The binder, a nanobody, covers a patch of short strands, loops and neighbouring helices on an IclR helix-turn-helix domain-containing protein from Actinomadura.

Target sequence: MASEKQSMVRSLQRGLQLMNAVGEQGPVHAKQLARHTGVPLATVYHLLRTLLHDRYVVRLGDGSYVLGPALHAAHGGSTRYAVAAMDAKRCEI

Starting nanobody: DVQLVESGGGLVQPGGSLRLSCAASESISSIFLMAWYRQGPGEQRELVAVIYSNGRALYADSVKGRFTISRDNAKNMVYLLMSNLRPEDTAVYYCNRGDGDPWGQGTQVTVSS

Folding the sequences together gives this model.
Amino acid sequence: MASEKQSMVRSLQRGLQLMNAVGEQGPVHAKQLARHTGVPLATVYHLLRTLLHDRYVVRLGDGSYVLGPALHAAHGGSTRYAVAAMDAKRCEI
Amino acid sequence: DVQLVESGGGLVQPGGSLRLSCAASESISSIFLMAWYRQGPGEQRELVAVIYSNGRALYADSVKGRFTISRDNAKNMVYLLMSNLRPEDTAVYYCNRGDGDPWGQGTQVTVSS
């Protein structure tokens, strides 16, 4: 018998799908994200709220989305390691 | 607050080129992204191009391959080089820090045969 597939955390998977779609298709609007990912539009908006809050995405002046500073260097062109260190609160790593 | 002033617009023929400038009143080196928008007659303002602080650029599909956004942090300038211009590129062009408020006066680009 084929082994059971491991379950995934659905909301995390969808959030990662959205971030990938924003990175690939940005600048992109929420309706386009819903079409591309197959995630219902209402769910797209809920996930975008979290991604906006934590600065993984930015909403531009025309309502489209691009990747935000949580994934990019934000202070003077530092490496990814420096950006991660600046944004870390006390963390396990 | 950073003041942004657009310039370099004008009248050009189809197929022509034009370079727009965006002068900032303060250092832009720490600003995560800068963007160009445009608004044609009777139309909503639309995104044209984005440039991140690390120099990576993104473009609207309608201008890919024809327009180039760049930034010069030493001069506090953002540029939009427009090539192979078409009549549908006719618009007022605005420079902004991405979120769209406040908007400047913009610079008019008119492409007519």

Numbering is sequential along each chain, and all substitutions are in the binder. Every structure, gain, loss and neutral effect here is a computational estimate, not a measurement. Each variant is made from and compared with the working design, the best so far.

F32W with L33A: keep or toss, binding-wise?

Result: Toss; predicted binding worsens. In CDR1, Phe32 rests on target Gly68, Pro69 and His72, and Leu33 on target Leu60. With one side chain enlarged and the other trimmed, no reliable binding arrangement emerges.

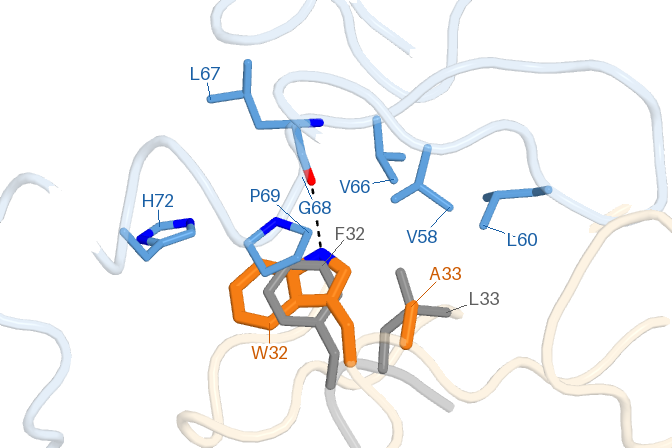
F32W and L33A near target Leu60, Gly68, Pro69 and His72, with old side chains gray, new ones orange and target residues blue. These views use one predicted model apiece and draw its polar contacts as dashes; the text goes by what most predictions agree on, which may be fewer bonds.

Is predicted binding increased, decreased or unchanged by N54S with G98E?

Result: About unchanged. In CDR3, Gly98's backbone hydrogen bond to target Gly61 gives way to a Glu98 salt bridge with target Arg55 and packing on target Val58. In CDR2, Ser54 loses a faint touch on target His72. The binder shifts, pulling Phe32 and Tyr52 off that histidine and breaking Tyr52's hydrogen bond to target Leu67, which may offset the gain. Neither substitution is kept.

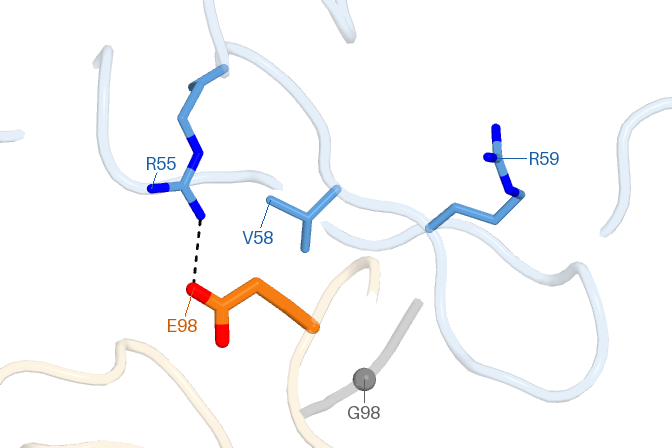
G98E near target Arg55, Val58 and Arg59, with the old binder overlaid on the new pose.

What happens to predicted affinity when F32I and L58M are introduced?

Result: It falls steeply, and the binder has no dependable placement. Isoleucine removes the flat ring lying on target Gly68 and Pro69, while methionine replaces the CDR2 leucine against target Pro27 and Val66 with a more flexible chain. Either could spoil the fit.

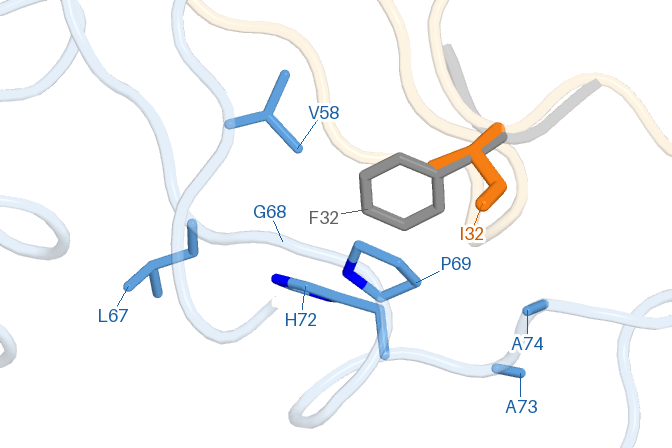
F32I overlaid on the earlier pose, near target Gly68, Pro69 and His72.

How would you characterise the impact of L58I with D99I on the bound state?

Result: The modelled complex is strongly destabilised, leaving its geometry uncertain. Isoleucine branches closer to the backbone than Leu58 and may sit poorly on target Pro27 and Val66. CDR3's Asp99, which only grazes target Arg59 and Gly61, also loses its charge.

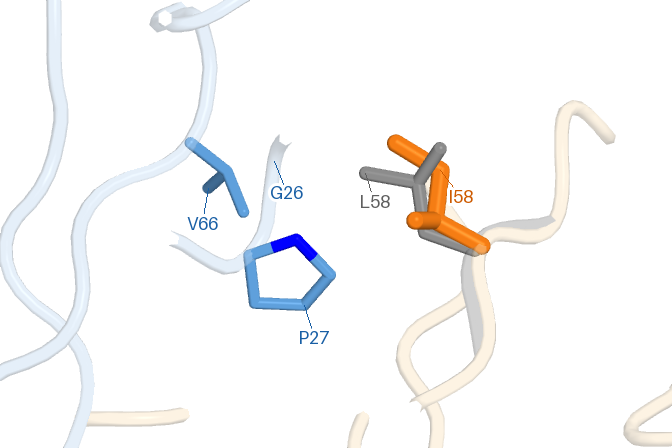
L58I overlaid on the earlier pose, near target Gly26, Pro27 and Val66.

Does L58H with G98E bring a gain of affinity?

Result: Yes, predicted affinity improves, and both enter the working design. His58 holds target Pro27 but releases Val66. Glu98 again pairs with target Arg55 and packs on Val58. As the binder moves, Asp99 gains hydrogen bonds to the backbone of target Arg59, while Leu47 and Tyr52 each lose one. Since G98E was also in a neutral pair, the benefit seems to depend on its partner.

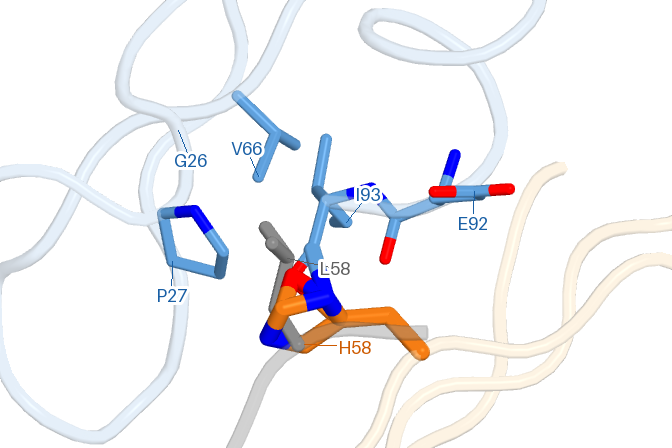
L58H near target Gly26, Pro27 and Val66.

F32W with L33A on this working design: keep or toss?

Result: Keep both; predicted binding improves. Like Phe32, Trp32 covers target Val58, Gly68 and Pro69, but it adds a hydrogen bond to the backbone of target Leu67, which phenylalanine's ring cannot make. Ala33 nearly lets go of target Leu60, and binder Val50 takes over as the pose shifts. This pair hurt the starting design, so its value apparently depends on the residues at 58 and 98.

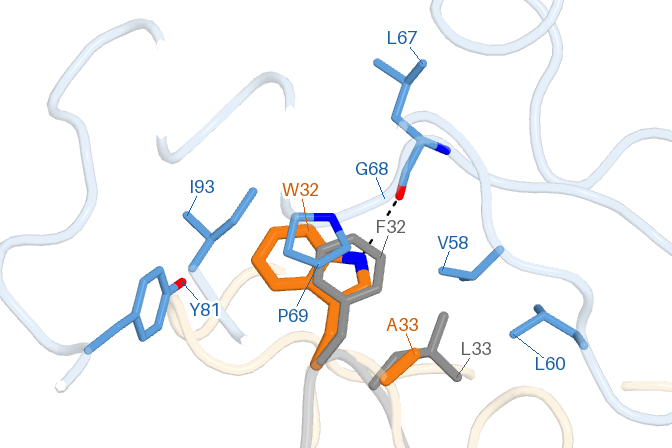
F32W and L33A near target Val58, Leu60, Leu67 and Pro69, with the old binder overlaid on the new pose.

How would you classify predicted binding after Y52R with E98L?

Result: Greatly decreased, with no trustworthy docking. Leucine cannot keep Glu98's salt bridge to target Arg55, and arginine puts a charge where CDR2's Tyr52 lies on hydrophobic target Val66. Both are plausible costs.

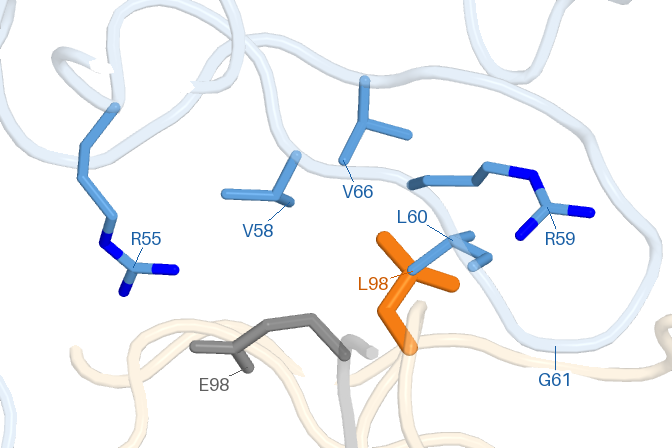
E98L overlaid on the earlier pose, near target Arg55 and Val58.

What do S30K and I31K do to predicted affinity?

Result: It drops sharply, and no clear pose remains. Neither original CDR1 residue touches the target consistently, so lost contacts do not explain this. Two added positive charges may be unwelcome near the target's basic residues.

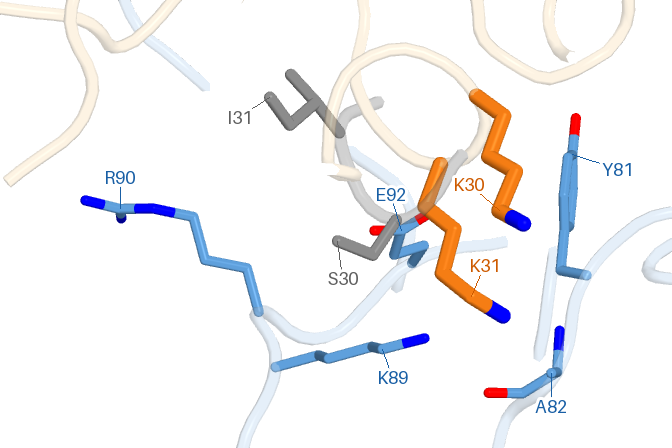
S30K and I31K overlaid on the earlier pose, near target Tyr81, Lys89 and Arg90.

How does the bound state respond to H58F with R97E?

Result: It is predicted to be much less stable, with no convincing arrangement. Phenylalanine replaces the ring on target Pro27. Arg97 has no lasting target contact, but reversing its charge might disturb CDR3 right beside Glu98.

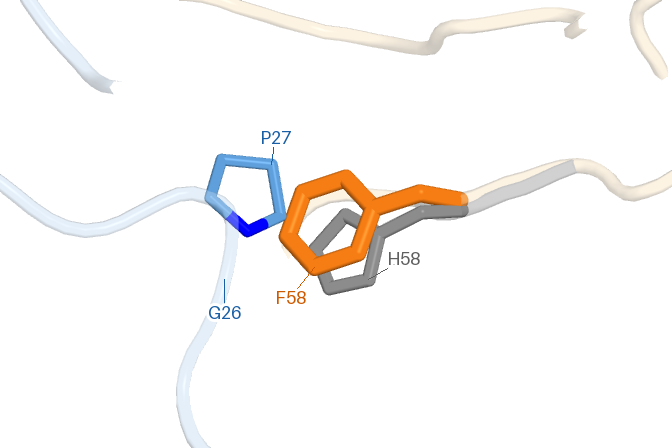
H58F overlaid on the earlier pose, near target Gly26 and Pro27.

Is I31L with W32F a gain-of-affinity pair?

Result: No, it reduces predicted affinity. Position 31 stays clear of the target. Phe32 still packs on target Val58, Gly68 and Pro69 in a shifted pose, but loses the hydrogen bond to target Leu67. That loss is a likely cause, though I31L may contribute.

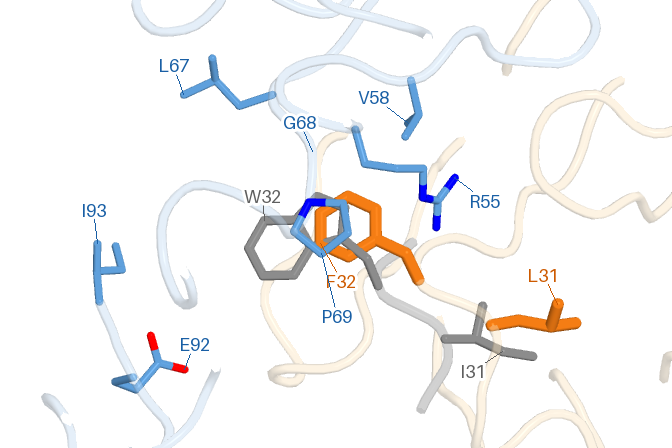
W32F and I31L near target Val58, Leu67, Gly68 and Pro69.

R97L with E98R: keep or toss?

Result: Toss; predicted binding is far worse. Position 97 makes no stable contact either way. Arg98 gives up target Arg55 and Val58 and merely brushes Gly61, as might be expected when like charges replace a salt bridge. The binder moves, and framework residues Tyr37 and Leu47 lose packing on target Gly61 and Leu60, respectively.

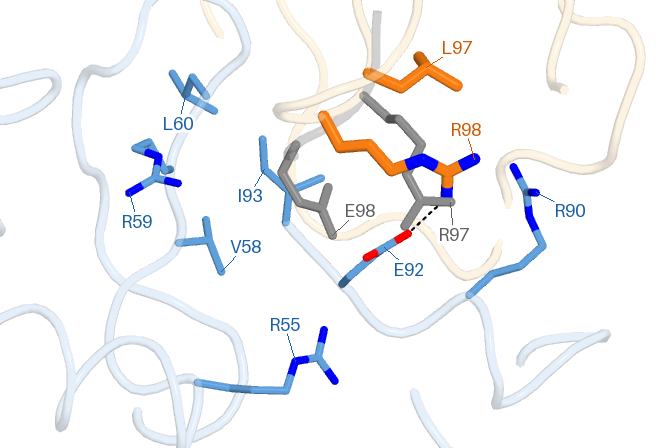
E98R and R97L near target Arg55, Val58 and Arg59.

Do S29Q and S30T increase, decrease or preserve predicted binding?

Result: It is essentially unchanged, and the working design stays. These CDR1 positions remain polar and uncharged, with no persistent target contact before or after.

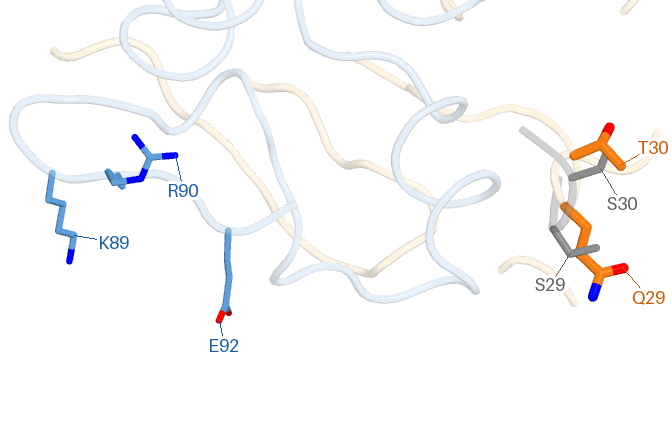
S29Q and S30T near target Lys89, Arg90 and Glu92.

What happens to predicted affinity with N54W and H58F?

Result: It holds roughly steady, so neither is adopted. Trp54, like Asn54, only skims target His72. Phe58 spreads from target Pro27 onto Gln25 and Gly26, and the shifted Tyr52 hydrogen-bonds to target Leu67, without net benefit. Phenylalanine's acceptance here points to R97E as the earlier problem.

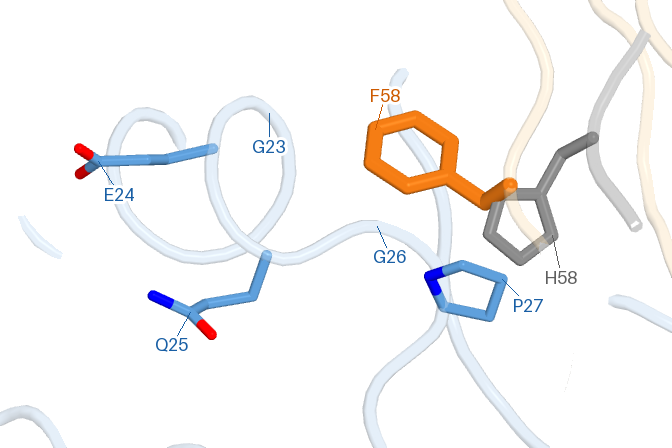
H58F near target Gln25, Gly26 and Pro27.

What is the impact of S30L with E98Y on the bound state?

Result: It is severely destabilised in the prediction, with no settled orientation. Ser30 has no regular contact to lose, whereas tyrosine removes the charge pairing with target Arg55, making E98Y the likelier cause.

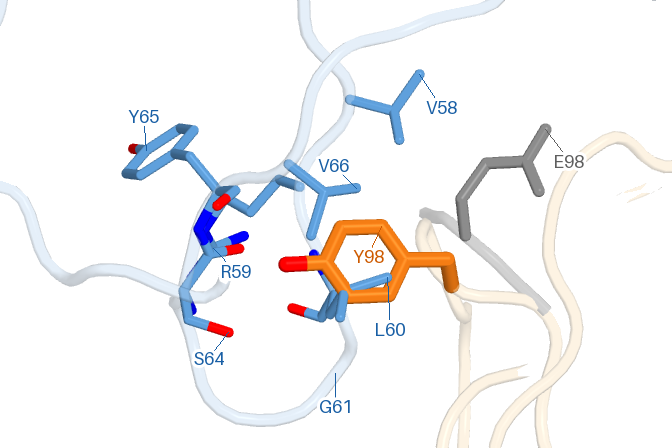
E98Y overlaid on the earlier pose, near target Val58, Arg59 and Leu60.

Does Y52I with D99T gain affinity?

Result: No, predicted affinity declines. Ile52 loses the tyrosine's contact with target Val66. Thr99 retains the backbone hydrogen bond to target Arg59, packs against it and adds a bond to target Leu60's backbone. These extra contacts do not explain the decline, which could come from branching at 52 or the lost charge at 99.

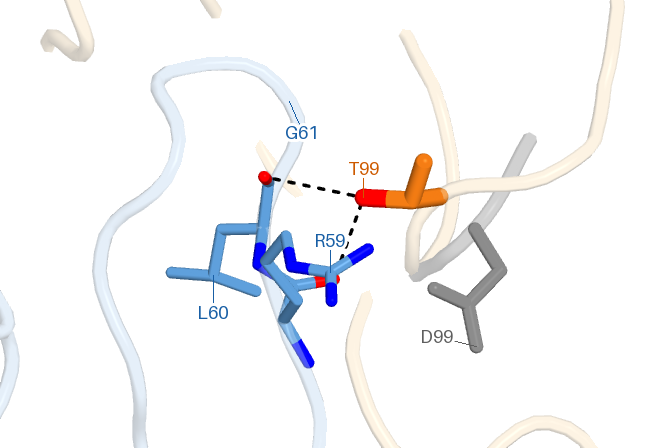
D99T near target Arg59, Leu60 and Gly61, with the old binder overlaid on the new pose.

S30G with E98W: keep or toss?

Result: Toss; predicted binding deteriorates badly, and the pose is unresolved. Glycine replaces a serine that has no firm contact, while bulky, neutral tryptophan cannot reproduce Glu98's salt bridge to target Arg55.

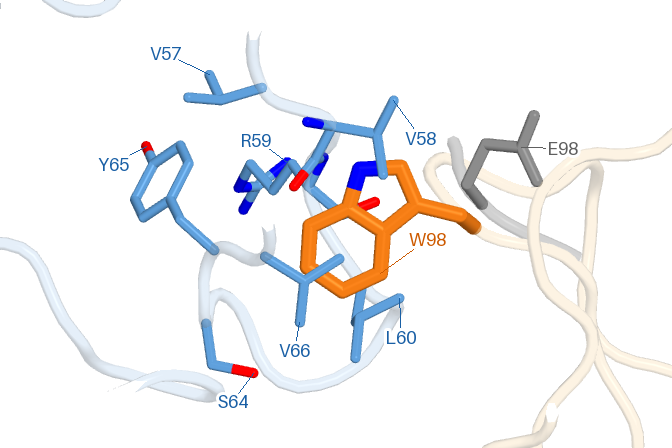
E98W overlaid on the earlier pose, near target Val58, Arg59 and Val66.

How would you classify the predicted effect of S30G with S53A?

Result: Binding is about unchanged, and neither is retained. The pose moves, but neither position 30 nor CDR2's position 53 engages the target steadily, before or after. Tolerance of S30G here implicates E98W in the previous variant.

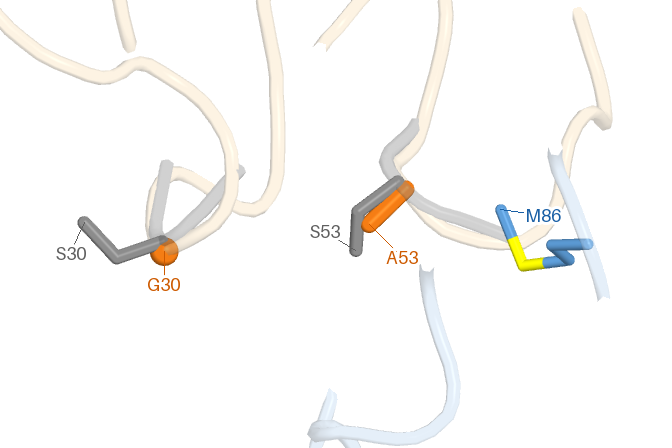
S30G and S53A with target Met86, the old binder overlaid on the new pose.

What happens to predicted affinity when Y52M and S53G are introduced?

Result: It rises, and both are kept. Met52 trades tyrosine's packing on target Val66 for light touches on Val66 and Leu67, and Gly53, previously a serine without contacts, just reaches target Tyr81. Such faint contacts hardly explain the gain; a more flexible CDR2 may let the binder settle into its shifted pose.

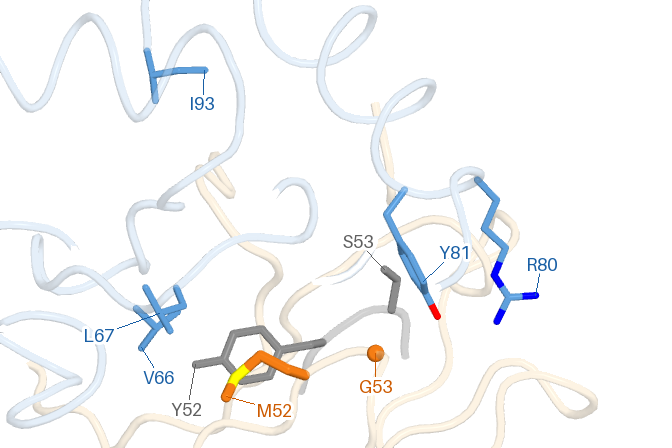
Y52M and S53G near target Val66, Leu67 and Tyr81.

This variant is the best overall. It carries F32W, L33A, Y52M, S53G, L58H and G98E, has a confidently modelled interface, and is predicted to bind far better than the start.

Final nanobody: DVQLVESGGGLVQPGGSLRLSCAASESISSIWAMAWYRQGPGEQRELVAVIMGNGRAHYADSVKGRFTISRDNAKNMVYLLMSNLRPEDTAVYYCNREDGDPWGQGTQVTVSS

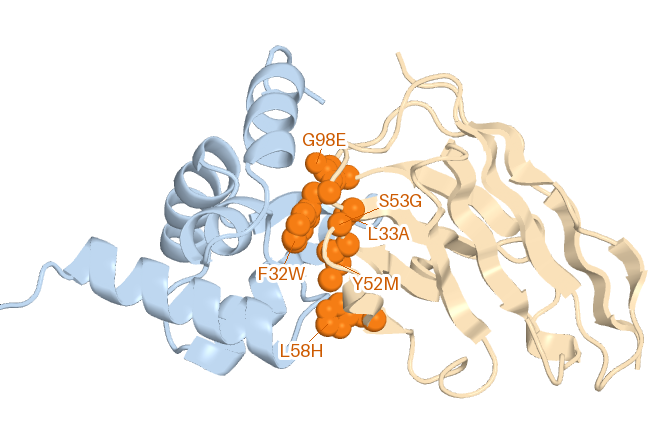
The final complex, with the target pale blue, the binder pale orange and side chains that differ from the start as orange spheres.

What does this target want from a binder?

The predictions favor glutamate at binder position 98, pairing with target Arg55 and lying on Val58. With that and His58 in place, they favor tryptophan at 32, alongside alanine at 33, to cover target Val58, Gly68, Pro69, His72 and Tyr81 and hydrogen-bond to Leu67's backbone. Target Pro27 suits a ring at binder position 58, histidine or possibly phenylalanine. Binder Leu47 and Val50 supply hydrophobic packing on target Leu60, Tyr37 and Trp103 meet target Gly61, and the backbone of Asp99 bonds to target Arg59. Flexible methionine and glycine are favored together at 52 and 53.

The predictions disfavor pairs that replace Glu98 with a hydrophobic, aromatic or positive residue, remove Arg97, put isoleucine at 32, 52 or 58, or place lysines at both 30 and 31. Substitutions were always tried two at a time, so individual blame is an inference, and a pair that hurts one design can help another.